# Designing a minibinder against a nucleotidyltransferase domain protein

How does a protein grip a surface that is both greasy and charged? This site, on a nucleotidyltransferase domain-containing protein from Bacillales, mixes aromatic rings and leucines with acidic side chains. Burying nonpolar surface is favorable, but stripping water from a charge is costly unless a partner compensates.

The target sequence is: MQLDEKIKNQIIKIAQNYEGVEKVILFGSRARGDALERSDIDLAIEAEKIVESDWLDLYFQLQEELDTLLSIDVVWLTEASDELKTNIKREGCVLYDNAKTETKHEQS

The starting 90-residue minibinder is: QPVKDYILVMVIPNGFKMLVKKNVKPSKLLKLKEKLRALVDPKYIKNAKNVVVKEGKDFILVKVEFDRPLSEKEIEKIAKEVKKKAKKLL

Predicted structure:
Amino acid sequence: MQLDEKIKNQIIKIAQNYEGVEKVILFGSRARGDALERSDIDLAIEAEKIVESDWLDLYFQLQEELDTLLSIDVVWLTEASDELKTNIKREGCVLYDNAKTETKHEQS
Amino acid sequence: QPVKDYILVMVIPNGFKMLVKKNVKPSKLLKLKEKLRALVDPKYIKNAKNVVVKEGKDFILVKVEFDRPLSEKEIEKIAKEVKKKAKKLL
């Protein structure tokens, strides 16, 4: 996995604010290990039950709040083709998994 | 084309946000961005104070904030009309 640890932690911090986010998965060249320095950051978001307002807010935060000049591709996994879903499942690196880090009952 | 095109709109405090997801080549996306910017220009949306239009590879983000307090219902009406007009541009 070829992703700056600072950027990874920023992605996790954002994702943690959205109960509807089940997983954040890095895919593409940075997950495969053949990324160039300027390669995009490709993220797939597993969020089957996320409400649309939270999706939009999450999308805005991911595009505006990461400390990087790299292009960030964000895929709503529900809207991905079956072929892309299969490729992400096979090659993806899970950055965040709501089931492993916190229950849905966490109080801030 | 692995994902569907879509438009989402939400009301925020004293404004609204819109996401347009459209998978087209860069020249067509830039043209769409310019049309969306015109749609939300302060010259055409009264009381618009801050307007942000940003594009990526297959998306456009729009944020509009107003220069005076508007009710949620007023903002919803404006946002729905902007979404309706934006759909006609796709």
């Amino acid at each position: 996995m070829q992703l700056d640890e600072k950027i990874k932690n920023q992605i996790i911090k954002i994702a943690q604010n959205y109960e509807g986010v089940e997983k954040v998965i890095l895919f593409g060249s940075r997950a495969r290990g053949d990324a160039l320095e300027r390669s995009d950051i490709d993220l797939a978001i597993e969020a089957e039950k996320i409400v649309e307002s939270d999706w939009l807010d999450l999308y805005f935060q991911l595009q505006e709040e990461l400390d990087t000049l790299l292009s960030i591709d964000v895929v709503w996994l529900t809207e991905a083709s079956d072929e892309l879903k299969t490729n992400i499942k096979r090659e993806g690196c899970v950055l965040y998994d709501n089931a492993k880090t916190e229950t849905k009952h966490e109080q801030s | 084309q692995p994902v569907k095109d879509y438009i989402l709109v939400m009301v925020i405090p004293n404004g609204f946000k819109m996401l347009v997801k459209k998978n087209v080549k860069p020249s067509k996306l830039l043209k769409l961005k310019e049309k969306l910017r015109a749609l939300v220009d302060p010259k055409y949306i009264k009381n618009a104070k801050n307007v942000v239009v940003k594009e990526g590879k297959d998306f456009i983000l729009v944020k509009v904030e107003f220069d005076r307090p508007l009710s949620e219902k007023e903002i919803e009406k404006i946002a729905k009309e902007v979404k309706k007009k934006a759909k006609k541009l796709l």

The effect of each substitution, like every structure here, is inferred from computation rather than measured. Each candidate is made from the best design so far, and its substitution is carried forward only if predicted binding improves.

## 1. L8→H

Q: Binder L8, in the first strand, packs against target E52 and W55. Is predicted binding better with L8→H?

A: No, far worse. The model cannot place this candidate confidently. A polar imidazole is probably a poor replacement for leucine against the tryptophan.

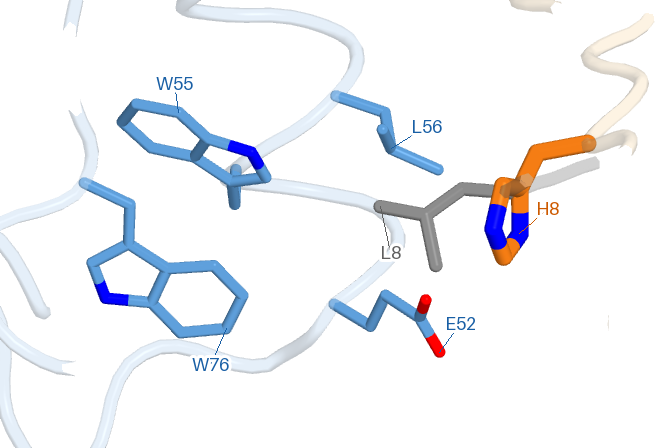
L8→H beside target E52, W55, L56 and W76, with the old side chain gray, the new one orange and target residues blue. Each close-up shows one of several predicted models, with close polar atoms joined by dashes; the text counts only contacts that most of the models share.

## 2. K54→E

Q: Binder K54, in the third strand, hydrogen-bonds to the backbone of target Q63. How does predicted binding shift, if at all, with K54→E?

A: It shifts sharply downward, and no reliable pose emerges. Lysine can donate a hydrogen bond to a backbone carbonyl, which glutamate cannot, and that may explain the loss.

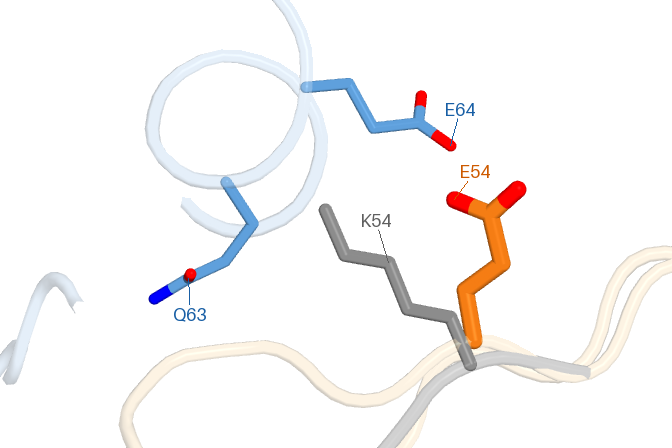
K54→E laid onto the earlier pose, near target Q63 and E64.

## 3. L8→T

Q: Return to binder L8, against target E52 and W55. Does L8→T make a weaker predicted binder?

A: Yes, much weaker, with an uncertain pose. Threonine is short and, like histidine, polar, which suggests that this spot needs nonpolar bulk.

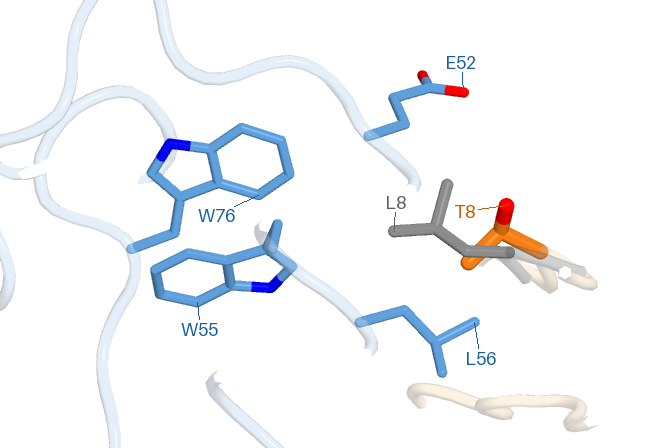
L8→T laid onto the earlier pose, near target E52, W55, L56 and W76.

## 4. L61→W

Q: Binder L61, in the fourth strand, rests against target Y59, F60 and Q63. Does modelled binding improve with L61→W?

A: No, it is far worse, and the model finds no convincing arrangement. Tryptophan is also hydrophobic, so the likely trouble is fitting a large, rigid ring into leucine's space.

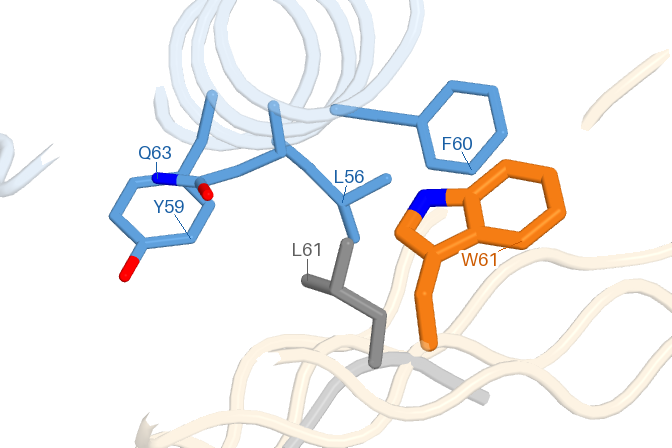
L61→W beside target L56, Y59, F60 and Q63.

## 5. K54→D

Q: Consider again the hydrogen bond from binder K54 to the target Q63 backbone. Which way, if any, does predicted binding move with K54→D?

A: Steeply downward. Binder D54 keeps no consistent contact with the target. Both acids remove the donor and bring negative charge near target E64, and either effect could be responsible.

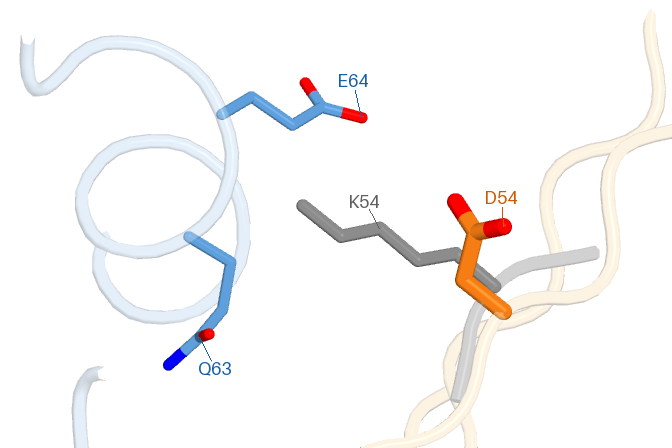
K54→D near target Q63 and E64.

## 6. K21→E

Q: Binder K21, in the second strand, hydrogen-bonds to target Y59 and the backbone of target V74. Is K21→E expected to weaken binding?

A: Yes, greatly. The glutamate only grazes those residues, and the salt bridge between binder K57 and target D40 also disappears. Losing a donor while adding an acid near target D73 probably unsettles this edge of the interface.

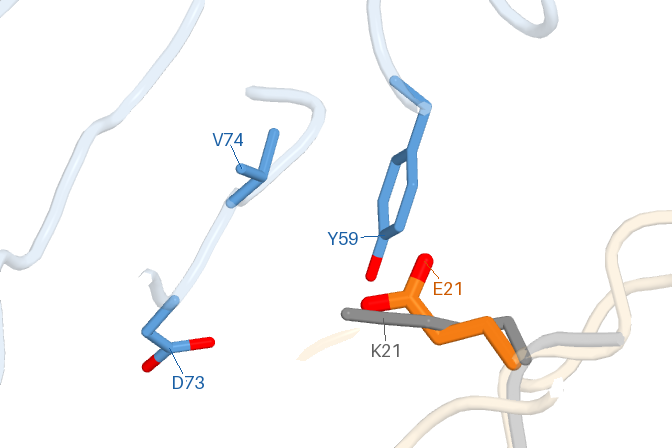
K21→E beside target Y59, D73 and V74.

## 7. L19→E

Q: Binder L19, also in the second strand, lies against target L56 and Y59. Is predicted binding better with L19→E?

A: No, far worse, with no dependable pose. A carboxylate here would presumably give up its water in a hydrophobic patch and gain little in return.

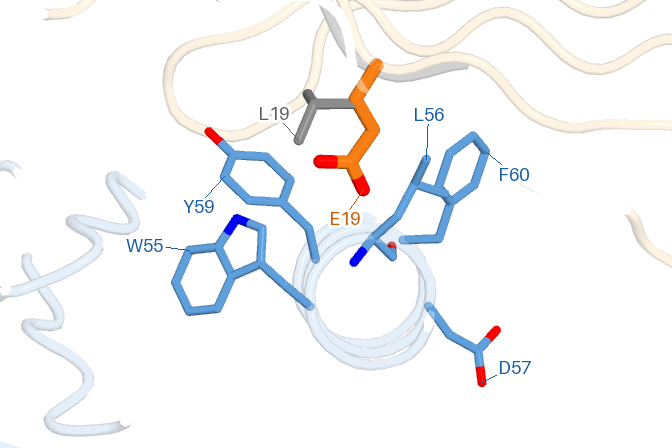
L19→E laid onto the earlier pose, near target W55, L56, D57, Y59 and F60.

## 8. P2→F

Q: Binder P2, in the N-terminal loop, brushes target S81 and L84. How does computed binding shift, if at all, with P2→F?

A: It drops sharply, and the pose becomes uncertain. Such light contacts do not explain the result, though proline's rigidity or compactness may matter.

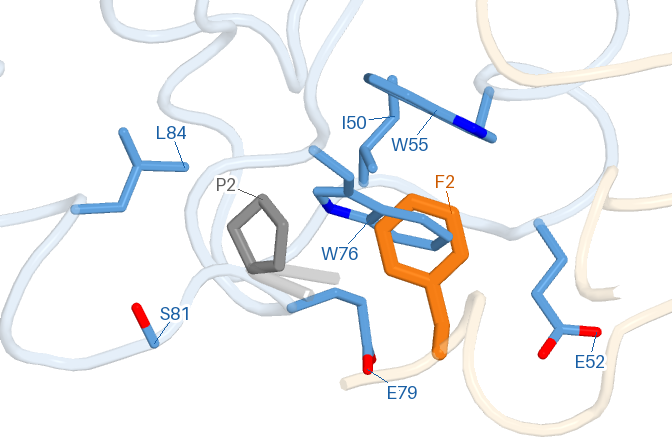
P2→F laid onto the earlier pose, near target residues including W76, E79, S81 and L84.

## 9. Y6→V

Q: Binder Y6, in the first strand, hydrogen-bonds to target W55. Does Y6→V weaken predicted binding?

A: Yes, severely, and the candidate has no trustworthy placement. Valine lacks both the ring and the hydroxyl, so this substitution alone cannot tell us which matters.

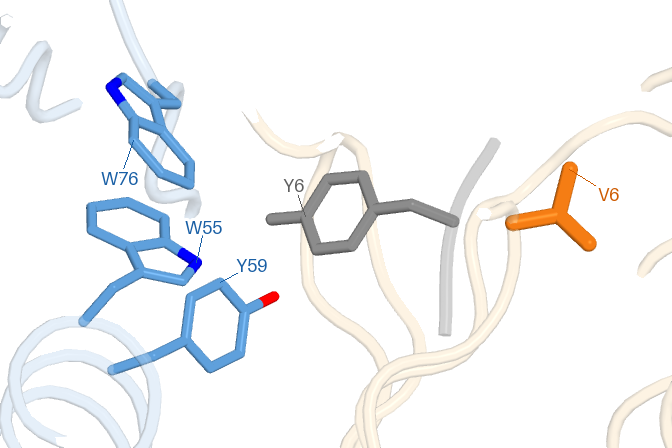
Y6→V near target W55, Y59 and W76.

## 10. L8→M

Q: Take binder L8 once more, packed against target E52 and W55. Does modelled binding improve with L8→M?

A: No, it is about the same, so leucine stays. Methionine keeps those contacts and reaches target W76, while binder K17 loses its packing against target L56. Together with histidine and threonine, this suggests that the position needs a sizeable nonpolar side chain but allows some freedom of shape.

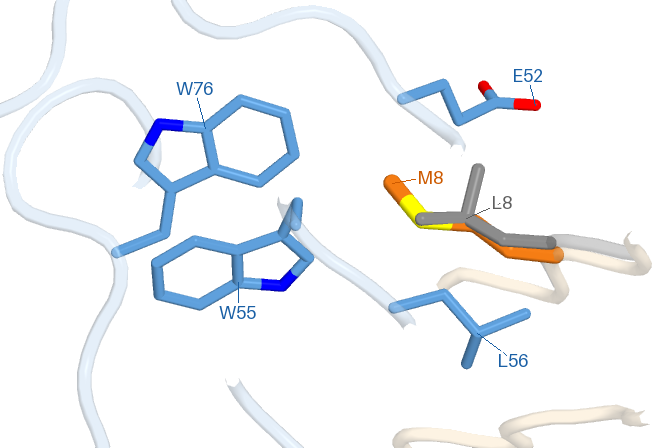
L8→M beside target E52, W55, L56 and W76.

## 11. Y6→F

Q: Go back to binder Y6 and its hydrogen bond to target W55. What happens to predicted binding with Y6→F?

A: It falls a long way, and the model settles on no clear pose. Phenylalanine keeps the ring and lacks only the hydroxyl. Since valine lacks it too, the hydrogen bond is probably what both substitutions miss.

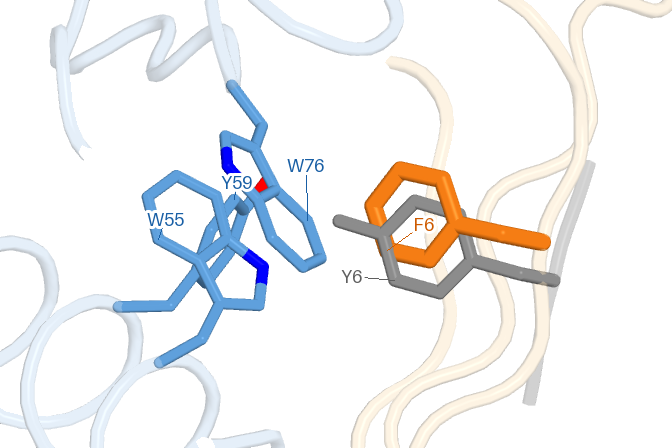
Y6→F near target W55, Y59 and W76.

## 12. D58→N

Q: Binder D58 sits in a loop, close to the like charge of target D73. Does D58→N make a weaker predicted binder?

A: No, a stronger one, and it becomes the best design so far. Binder N58 only lightly touches target Y59 and D73. Asparagine has nearly aspartate's shape without its charge, so the gain likely comes from relieving repulsion.

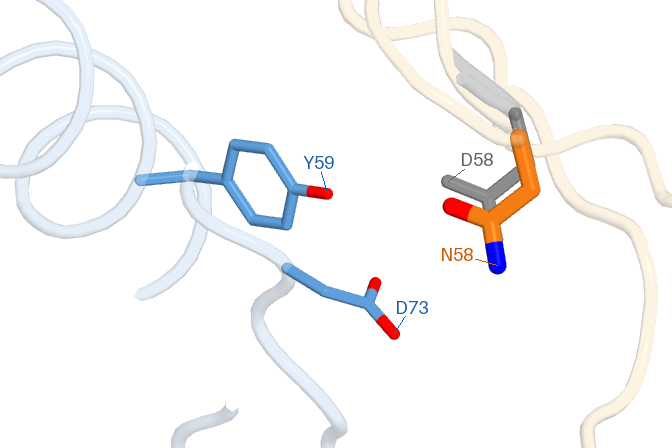
D58→N beside target Y59 and D73.

## 13. K17→E

Q: Binder K17, in the second strand, packs against target L56 and F60 and forms a salt bridge with target D57. Is predicted binding better with K17→E, added to D58→N?

A: No, far worse, and the pose is no longer reliable. Glutamate probably turns attraction into repulsion, while offering less hydrocarbon for packing.

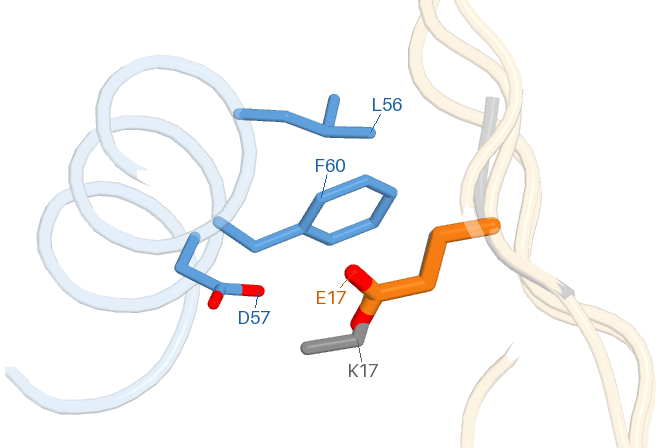
K17→E near target L56, D57 and F60.

## 14. M10→K

Q: In the best design so far, binder M10 extends from the first strand to touch target S53, L56 and D57. How does predicted binding shift, if at all, with M10→K?

A: It shifts upward, and M10→K is carried forward with D58→N. Lysine still packs against target L56 and D57, and adds a hydrogen bond to target S53 and a salt bridge with target D57. Elsewhere, binder Y6 gains packing against target W55, while binder P2 loses it against target L84. Lysine likely suits this spot because its stem covers nonpolar surface while its tip finds polar partners.

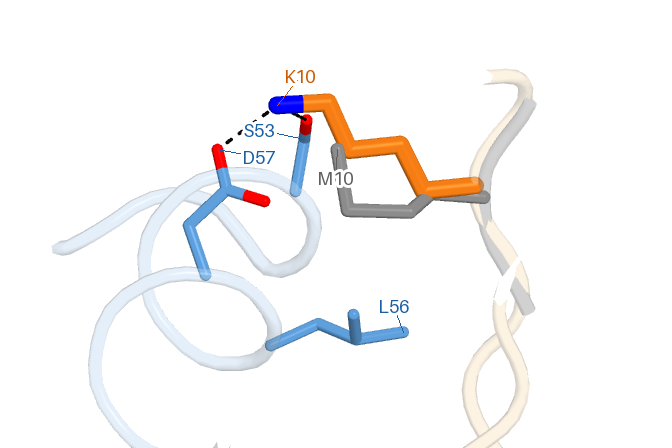
M10→K beside target S53, L56 and D57.

## 15. K63→R

Q: Binder K63, in the fourth strand, has no lasting contact with the target. Is K63→R expected to weaken binding?

A: No, predicted binding is essentially unchanged, so lysine stays. Arginine packs against target F60 and forms a salt bridge with target E64. These contacts bring no clear gain, perhaps because the cost of ordering and desolvating the side chain offsets them.

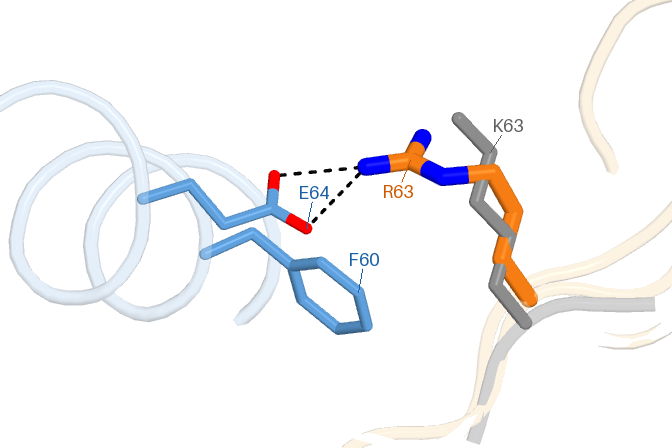
K63→R beside target F60 and E64.

## 16. K80→E

Q: Binder K80, in the second helix, makes no persistent target contact. Does modelled binding improve with K80→E?

A: No, it is about the same, and the substitution is not kept. Glutamate makes no lasting contact either, although binder L8 loses its packing against target L56. The charge reversal is probably tolerated because it lies away from the interface.

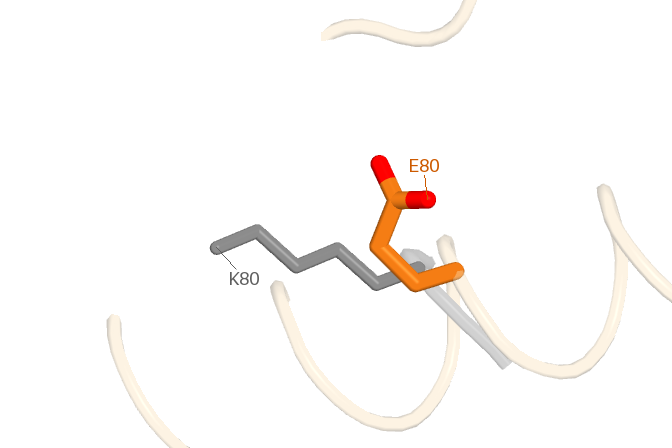
K80→E, with no target residue close enough to be drawn.

## What this target wants from a binder

The best design overall carries D58→N and M10→K. Its predicted binding is far better than the start's, and its interface is modelled with confidence.

Its sequence is: QPVKDYILVKVIPNGFKMLVKKNVKPSKLLKLKEKLRALVDPKYIKNAKNVVVKEGKNFILVKVEFDRPLSEKEIEKIAKEVKKKAKKLL

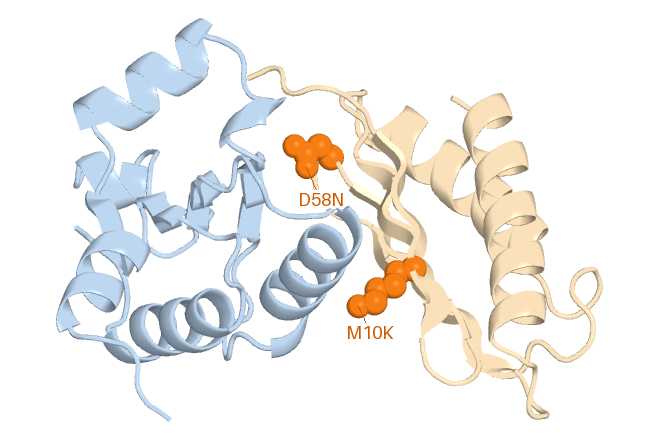
The final complex, with the target pale blue, the binder pale orange and the side chains that differ from the start as orange spheres.

The predictions favor a fitted hydrophobic center. Binder L8, L19, F59 and L61 cover target W55, L56, Y59 and F60. Leucine or methionine serves at binder position 8, while position 19 fares better with leucine than glutamate, and position 61 with leucine than tryptophan. Binder position 6 favors tyrosine, apparently for its hydrogen bond to target W55.

Around that center, the predictions favor lysines. Binder K10 pairs with target S53 and D57, while binder K17 packs against target L56 and F60, no longer forming its earlier salt bridge. Binder K21 engages target Y59, D73 and the V74 backbone, and binder K54 reaches the target Q63 backbone. Binder K4 and K57 pair with target E79 and D40 respectively, though neither is tested by substitution.

The predictions disfavor acids at binder positions 17, 19, 21, 54 and 58, histidine or threonine at 8, and phenylalanine in place of P2. They favor removing a nearby like charge and giving a packed side chain a polar partner, while an extra salt bridge at the margin need not help.